# Substitutions in a nanobody designed against a putative transcriptional regulator

The target was a putative transcriptional regulator from Hyphomicrobiales.

Target sequence: MADHDWEADPRPFSECLKAWVAERGWTRNQAAAELRVPRSTYDKWCDGGKCDREASLRRLMTLIDRAGP

Starting nanobody, numbered sequentially and not by an antibody scheme: EVQLLESGGGLVQPGGSLRLSCAASGRTSSIYRIGWFRQAPGKGREFVATIVWDGDNTYYGDSVKGRFTISRDNSKNTAYLQMNSLRAEDTAVYYCAALVNPRYLIRKDEHYAYWGQGTQVTVSS

The two are predicted to dock like this:
Amino acid sequence: MADHDWEADPRPFSECLKAWVAERGWTRNQAAAELRVPRSTYDKWCDGGKCDREASLRRLMTLIDRAGP
Amino acid sequence: EVQLLESGGGLVQPGGSLRLSCAASGRTSSIYRIGWFRQAPGKGREFVATIVWDGDNTYYGDSVKGRFTISRDNSKNTAYLQMNSLRAEDTAVYYCAALVNPRYLIRKDEHYAYWGQGTQVTVSS
């Protein structure tokens, strides 16, 4: 059941993001499209680069998990 | 809506092979992925494999990696599960299912919207 609290997850954002994407089977191109960011921005986040939207994205990831069927 | 029909099940000896087919009809453009699940008597449904409908991206359950291969043929609206090196523990009813929402989890049966009726695979000496 997709009920994880990504806001409380102590891992670095890059690890949380990659795990969340992997649960959906998305390629990096798909992930960038679904998150509505350029591919290069998404790649930077996956590689540990700074994400100024980290808190809001962790919240979004949690809400999407909880909105499942 | 989407209709799915499995075929190719049967009785096979350990070490043998079978190929299952999953024929899709209806609004097949709505399909994001096809998945195979299986259910042995008295057990829950177990994820077996999944393939994106319009590409080659695949994932497998740990118990079948290296022995089973999922594939598709777009010209026939059909996905396939090639099962090799079959074991007694592979005995189950095999279901194909369609995932429509790309935000849903690819390994969770509850997230697949459409289901076939199942085909029995029995591995016995």

All structures and effects described here came from computation, and none was measured in an experiment.

## 1. Position 106

Ile106→Val, in the nanobody's CDR3, ranked far lower than the starting design. Ile106 had formed a backbone-to-backbone hydrogen bond with target Glu23 and rested against target Arg24 and Gly25, where a helix gives way to a loop. Valine is only one carbon smaller, yet the variant could not be placed reliably on the target. The extra reach of isoleucine may have mattered, but there were no dependable new contacts to compare.

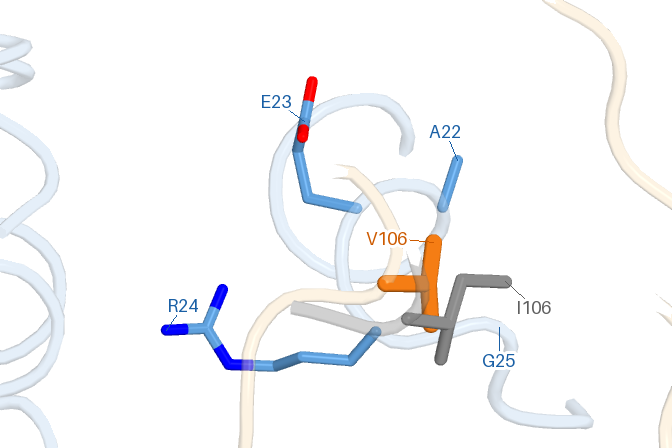
Ile106→Val, with the old side chain in gray, the new one in orange, and target Ala22, Glu23, Arg24 and Gly25 in blue. Each close-up shows one of several predicted models, with close polar atoms joined by dashes; the discussion ignores those that don't recur across predictions.

## 2. Position 33

With Arg33→Asn in CDR1, the modelled interface deteriorated. Arg33 had only grazed target Gly25, and the shorter asparagine made no lasting contact at all. Length may have been useful here, although so faint a contact explained little.

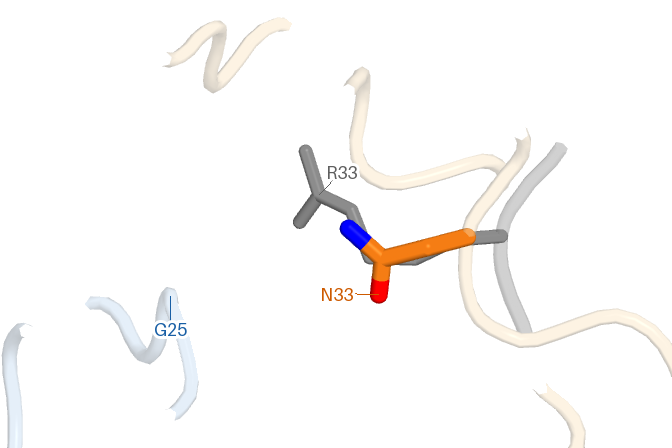
Arg33→Asn beside target Gly25.

## 3. Positions 33, 102 and 105

Arg33→Tyr in CDR1, combined with Pro102→Gly and Leu105→Thr in CDR3, ranked far lower. In the parent sequence, Arg33 had brushed target Gly25, the Pro102 backbone had hydrogen-bonded to target Trp26, and Leu105 had lain against target Ala2, Glu23 and Arg24. No reliable arrangement of the complex emerged for the variant. Glycine may have loosened the loop and threonine reduced its packing, but the effects could not be separated.

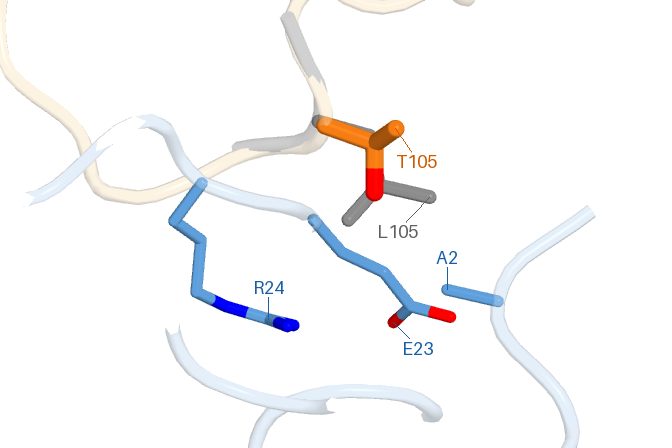
Leu105→Thr near target Ala2, Glu23 and Arg24, with the variant superimposed on the earlier design's pose.

## 4. Position 102

Pro102→Arg in CDR3 improved the modelled interface and was carried forward. The backbone hydrogen bond to target Trp26 persisted, arginine added no steady side-chain contact, and nanobody Tyr32 lost its hydrogen bond to target Gln30. These contacts did not account for the gain.

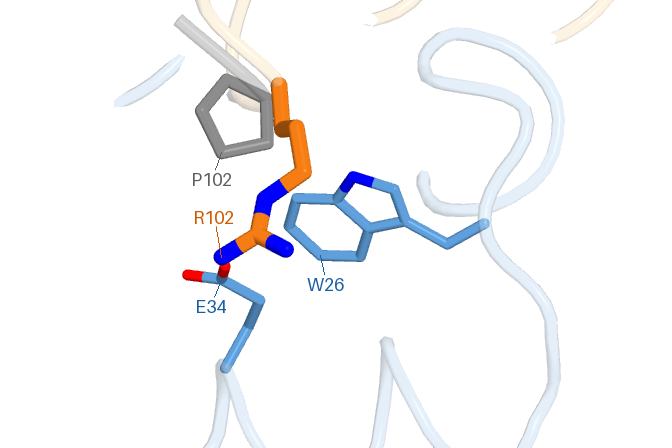
Pro102→Arg with target Trp26 and Glu34.

## 5. Position 33

The CDR1 substitution Arg33→Phe ranked lower than the new parent sequence. The ring settled against target Gly25, which arginine had only skimmed, and nanobody Tyr32 gained packing against target Trp26. More packing thus did not mean a better design. Together with the asparagine variant, this suggested that the position preferred a long, flexible, positively charged side chain.

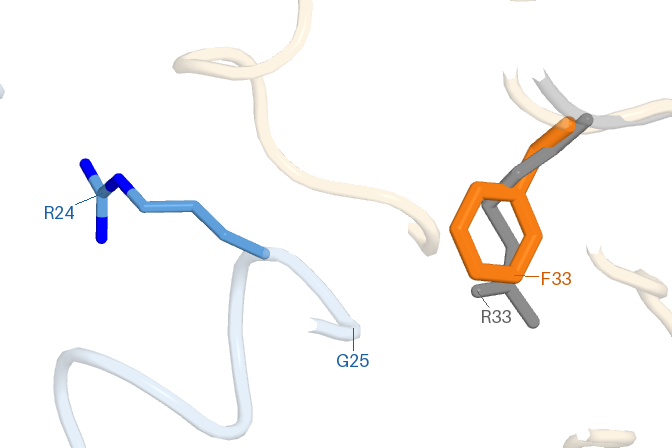
Arg33→Phe next to target Arg24 and Gly25.

## 6. Position 105

Leu105→Lys in CDR3 ranked higher and joined Arg102 in the parent sequence. Leucine had rested against target Ala2 and Glu23. Lysine kept the packing on Glu23 and formed salt bridges with both Glu23 and Asp65, acidic residues on the target's helices. It probably suited the site because its hydrocarbon stem could still pack while its tip complemented the negative charge.

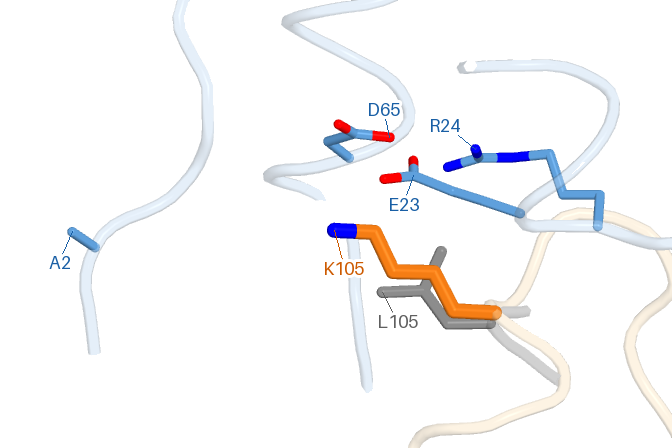
Leu105→Lys among target Ala2, Glu23, Arg24 and Asp65.

## 7. Positions 103, 110 and 113

When Arg103→Phe, Glu110→Arg and Ala113→Gly were made together in CDR3, the modelled interface improved, and all three entered the parent sequence. Arg103 had formed a salt bridge with target Glu34 and leaned on target Ile64. Phenylalanine gave up the salt bridge, kept the backbone hydrogen bond to target Arg24, and fitted against target Trp26, Glu34 and Ile64.

Glu110 had scarcely reached target Met1 and Pro69, whereas Arg110 lay against Met1. Position 113 had no steady contact before or after. An aromatic ring on a largely nonpolar patch was a plausible source of the gain, but this variant did not isolate it.

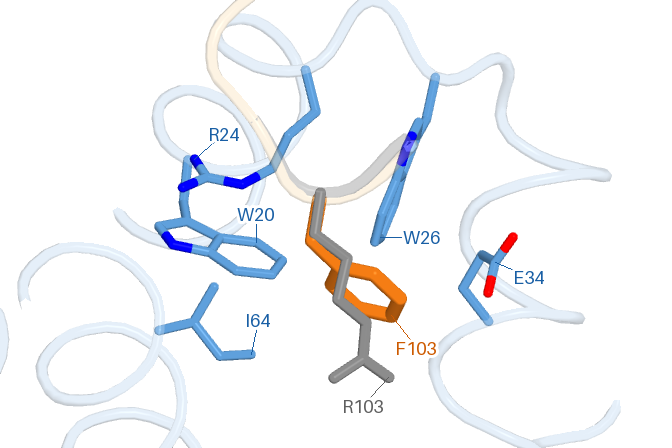
Arg103→Phe with target Trp20, Arg24, Trp26, Glu34 and Ile64.

## 8. Position 102

Arg102→Trp caused the modelled interface to deteriorate. Tryptophan retained the backbone hydrogen bond to target Trp26 and added packing against target Gln30. However, nanobody Arg33 lost the hydrogen bond that it had by now acquired with the backbone of target Gly25. The bulky ring may have disturbed the fit of neighboring CDR1.

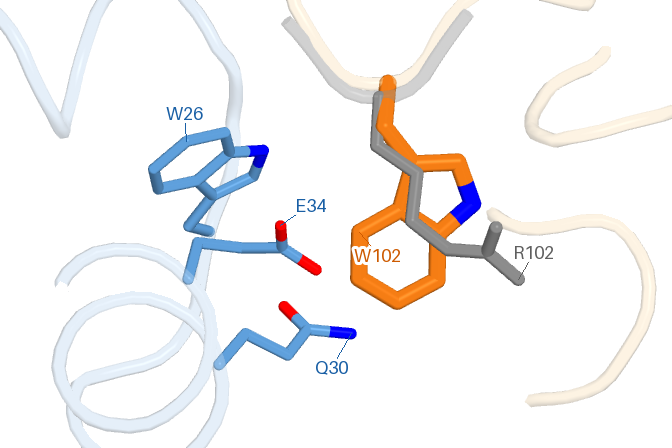
Arg102→Trp near target Trp26, Gln30 and Glu34.

## 9. Positions 33, 104 and 110

The variant carrying Arg33→His in CDR1 with Tyr104→Val and Arg110→Leu in CDR3 ranked far lower. His33 lost the hydrogen bond to the backbone of target Gly25, and Leu110 lost the contact with target Met1. Tyr104 had covered Gly68 and Pro69 at the target's C-terminus, but valine reached only Pro69. The nanobody also shifted on the target. Each new side chain was shorter than the old one, so several losses may have added up.

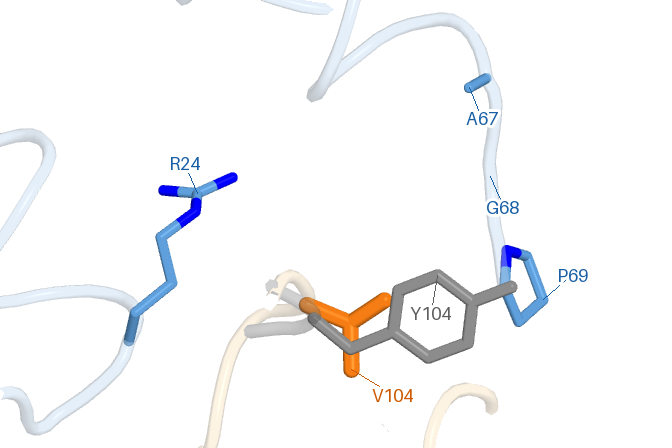
Tyr104→Val with target Arg24, Ala67, Gly68 and Pro69.

## 10. Position 103

Phe103→Gln ranked below the parent sequence. Glutamine preserved the backbone hydrogen bond to target Arg24 but none of the ring's packing against target Trp26, Glu34 and Ile64. Since this substitution was made alone, it suggested that the backbone bond was not sufficient and that covering this patch with the side chain mattered.

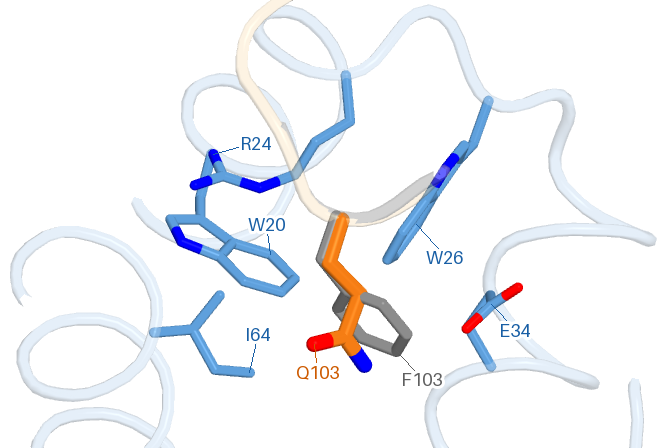
Phe103→Gln beside target Trp20, Arg24, Trp26, Glu34 and Ile64.

## 11. Position 104

After Tyr104→Gly, the modelled interface deteriorated. Without a side chain, the position no longer covered target Gly68 and Pro69 and made only glancing contact with target Glu23 and Arg24. Nanobody Phe103 gained packing against target Trp20, and nanobody Arg110 formed a salt bridge with target Asp3. These apparently did not make up for the missing ring or for the flexibility that glycine brings to a loop.

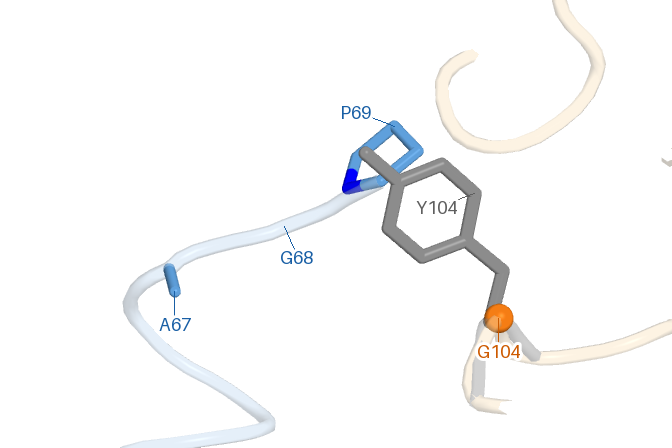
Tyr104→Gly near target Ala67, Gly68 and Pro69.

## 12. Position 103

Phe103→Tyr left the ranking essentially unchanged, and phenylalanine was retained. Tyrosine reproduced the backbone hydrogen bond to target Arg24 and the packing against target Trp26, Glu34 and Ile64, and it added a hydrogen bond to Glu34. The shared ring seemed to be what counted. A hydroxyl must give up water to make such a bond, which may explain the lack of a net gain.

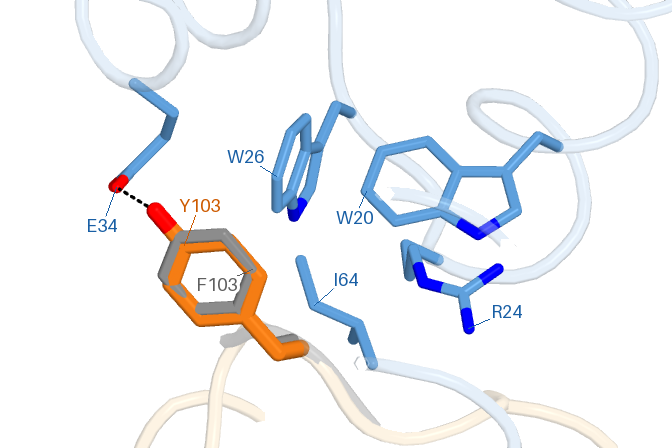
Phe103→Tyr among target Trp20, Arg24, Trp26, Glu34 and Ile64.

## 13. Position 102

Arg102→Lys ranked about level with the parent sequence and was not adopted. Lysine kept the positive charge and the backbone hydrogen bond to target Trp26, and it formed a salt bridge with target Glu34. That new pairing brought no evident benefit, as is often the case for salt bridges exposed to water.

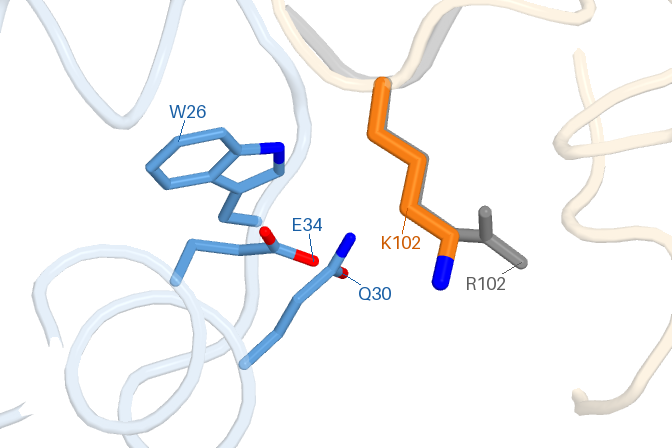
Arg102→Lys with target Trp26, Gln30 and Glu34.

## 14. Positions 57, 104 and 106

With Asn57→Leu in CDR2 and Tyr104→Lys and Ile106→Thr in CDR3, the modelled interface deteriorated sharply. Position 57 stayed marginal, grazing target Gly25 and Thr27 before and only Gly25 afterwards. Lys104 exchanged packing on target Gly68 and Pro69 for hydrogen bonds to the backbone of target Ile64 and Ala67. Thr106 kept the backbone pairing with target Glu23, added a hydrogen bond to that residue's backbone, and still rested on target Arg24, but no longer on Gly25.

Elsewhere, nanobody Tyr59 and His111 lost their packing against target Gly25 and Pro69, respectively, while nanobody Arg110 gained a salt bridge with target Asp3. The new polar bonds appeared to be a poor trade for close packing, though no single substitution could be blamed.

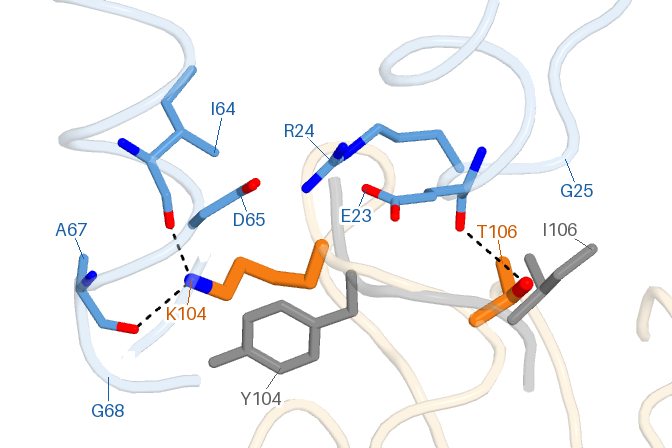
Tyr104→Lys and Ile106→Thr with target Glu23, Arg24, Gly25, Ile64, Ala67 and Gly68.

## 15. Position 32

Tyr32→Pro in CDR1 made no appreciable difference to the ranking, so tyrosine stayed. Tyr32 had hydrogen-bonded to the backbone of target Arg24, whereas proline had no lasting contact, and nanobody Arg33 also lost its bond to target Gly25. Meanwhile, nanobody Tyr59 and Arg107 gained hydrogen bonds to the target backbone at Gly25 and Ala22, respectively, and nanobody Arg102 settled against target Glu34. The gains may have offset the losses.

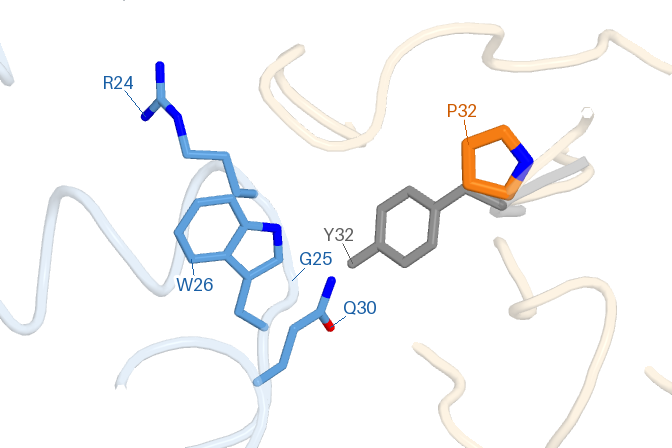
Tyr32→Pro near target Arg24, Gly25, Trp26 and Gln30.

## 16. Positions 103, 105 and 110

The CDR3 combination of Phe103→Arg, Lys105→Arg and Arg110→Lys ranked lower. Arg103 kept the backbone bond to target Arg24 and the packing on target Trp26 and Ile64. It engaged target Glu34 through a salt bridge and a hydrogen bond to its backbone, but also came close to the like charge of target Arg36. Lys105 in this parent sequence had simply packed against target Glu23, and Arg105 added a salt bridge to it and packing on target Asp65. Lys110 lost the contact with target Met1 and only skimmed target Pro69.

Nanobody Tyr104 and His111 gained hydrogen bonds to the target backbone at Gly68 and Ala67, respectively, but His111 came off Pro69 and nanobody Arg33 lost its bond to target Gly25. Charge repulsion and lost packing were possible causes that could not be told apart.

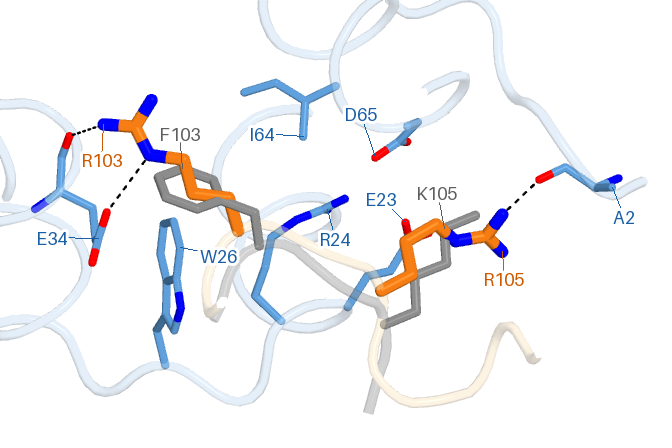
Phe103→Arg and Lys105→Arg with target Glu23, Arg24, Trp26, Glu34, Ile64 and Asp65.

## 17. Position 105

Lys105→Leu, a return to the starting residue, made the modelled interface deteriorate. Leucine lay against target Glu23, as lysine had, and also reached target Ala2. Nanobody Phe103 gained contact with target Trp20, while nanobody Arg33 lost its hydrogen bond to target Gly25. Lysine had now outranked leucine in two backgrounds, which suggested that positive charge suited this acidic spot even without a steady salt bridge.

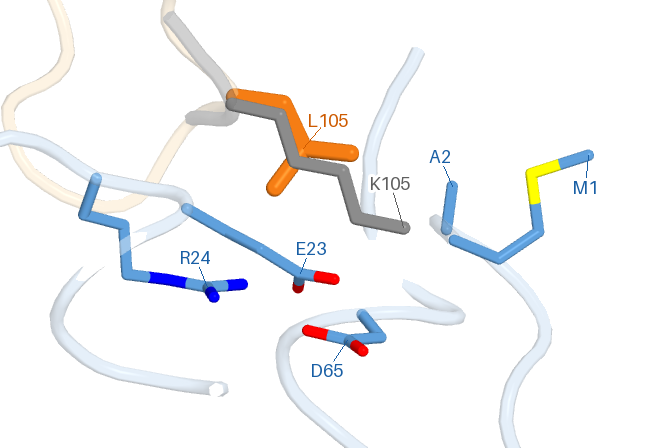
Lys105→Leu beside target Met1, Ala2, Glu23, Arg24 and Asp65.

## 18. Position 102

Arg102→Pro, which also restored a starting residue, ranked about the same, and arginine was kept. The backbone hydrogen bond to target Trp26 remained, and proline rested against target Glu34. Nanobody Tyr32 and Phe103 gained packing on target Gln30 and Trp20, respectively. The earlier advantage of arginine over proline therefore seemed to depend on the surrounding CDR3 sequence, which had since changed.

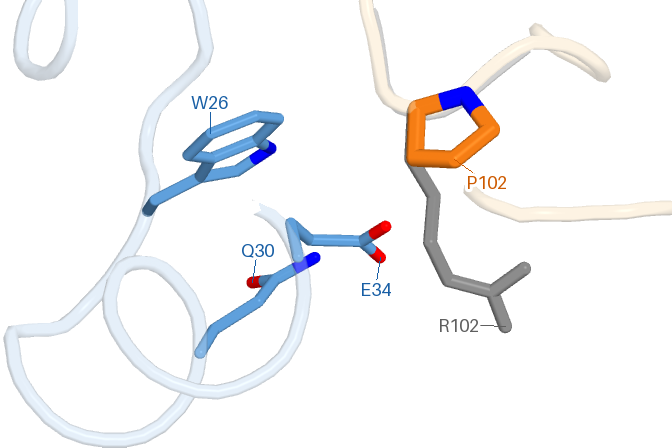
Arg102→Pro with target Trp26, Gln30 and Glu34.

## The final design

Variant 7 was the best design overall. It carried Pro102→Arg, Arg103→Phe, Leu105→Lys, Glu110→Arg and Ala113→Gly, all in CDR3. It ranked far higher than the starting design, and its interface was predicted with confidence.

Final sequence: EVQLLESGGGLVQPGGSLRLSCAASGRTSSIYRIGWFRQAPGKGREFVATIVWDGDNTYYGDSVKGRFTISRDNSKNTAYLQMNSLRAEDTAVYYCAALVNRFYKIRKDRHYGYWGQGTQVTVSS

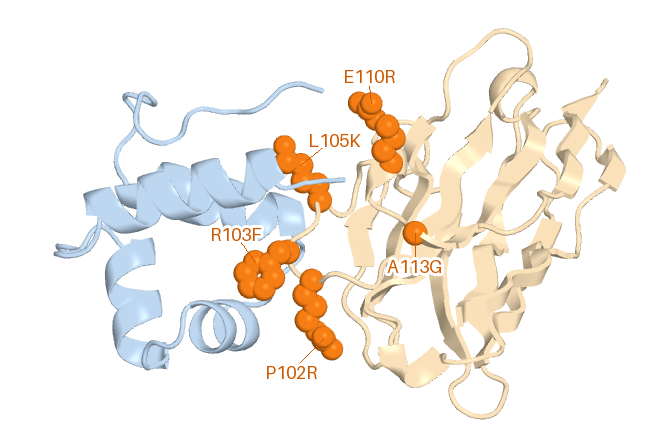
The whole final complex, with the target in pale blue, the nanobody in pale orange, and the side chains that differ from the start as orange spheres.

## What the predictions favored for this target

CDR3 carried the modelled interface, with the backbone of nanobody positions 102, 103 and 106 hydrogen-bonding to target Trp26, Arg24 and Glu23, respectively. The predictions favored phenylalanine or tyrosine at 103 against target Trp26, Glu34 and Ile64, tyrosine at 104 over target Gly68 and Pro69, lysine at 105 near target Glu23 and Asp65, and isoleucine at 106 against target Arg24 and Gly25. Around this core, nanobody Arg33 and Tyr59 met target Gly25, while nanobody Arg110 and His111 touched the target's termini, although of these only Arg33 was tested alone.

In the final background, nanobody position 102 accepted arginine, lysine or proline, and position 32 tolerated proline. The predictions disfavored tryptophan at 102, glutamine at 103, glycine at 104, leucine at 105, asparagine or phenylalanine at 33, and especially valine at 106. Extra hydrogen bonds and salt bridges did not reliably raise the ranking, so the safer course was to preserve close packing at 103, 104 and 106 and to place positive charge beside the target's acidic Glu23 and Asp65.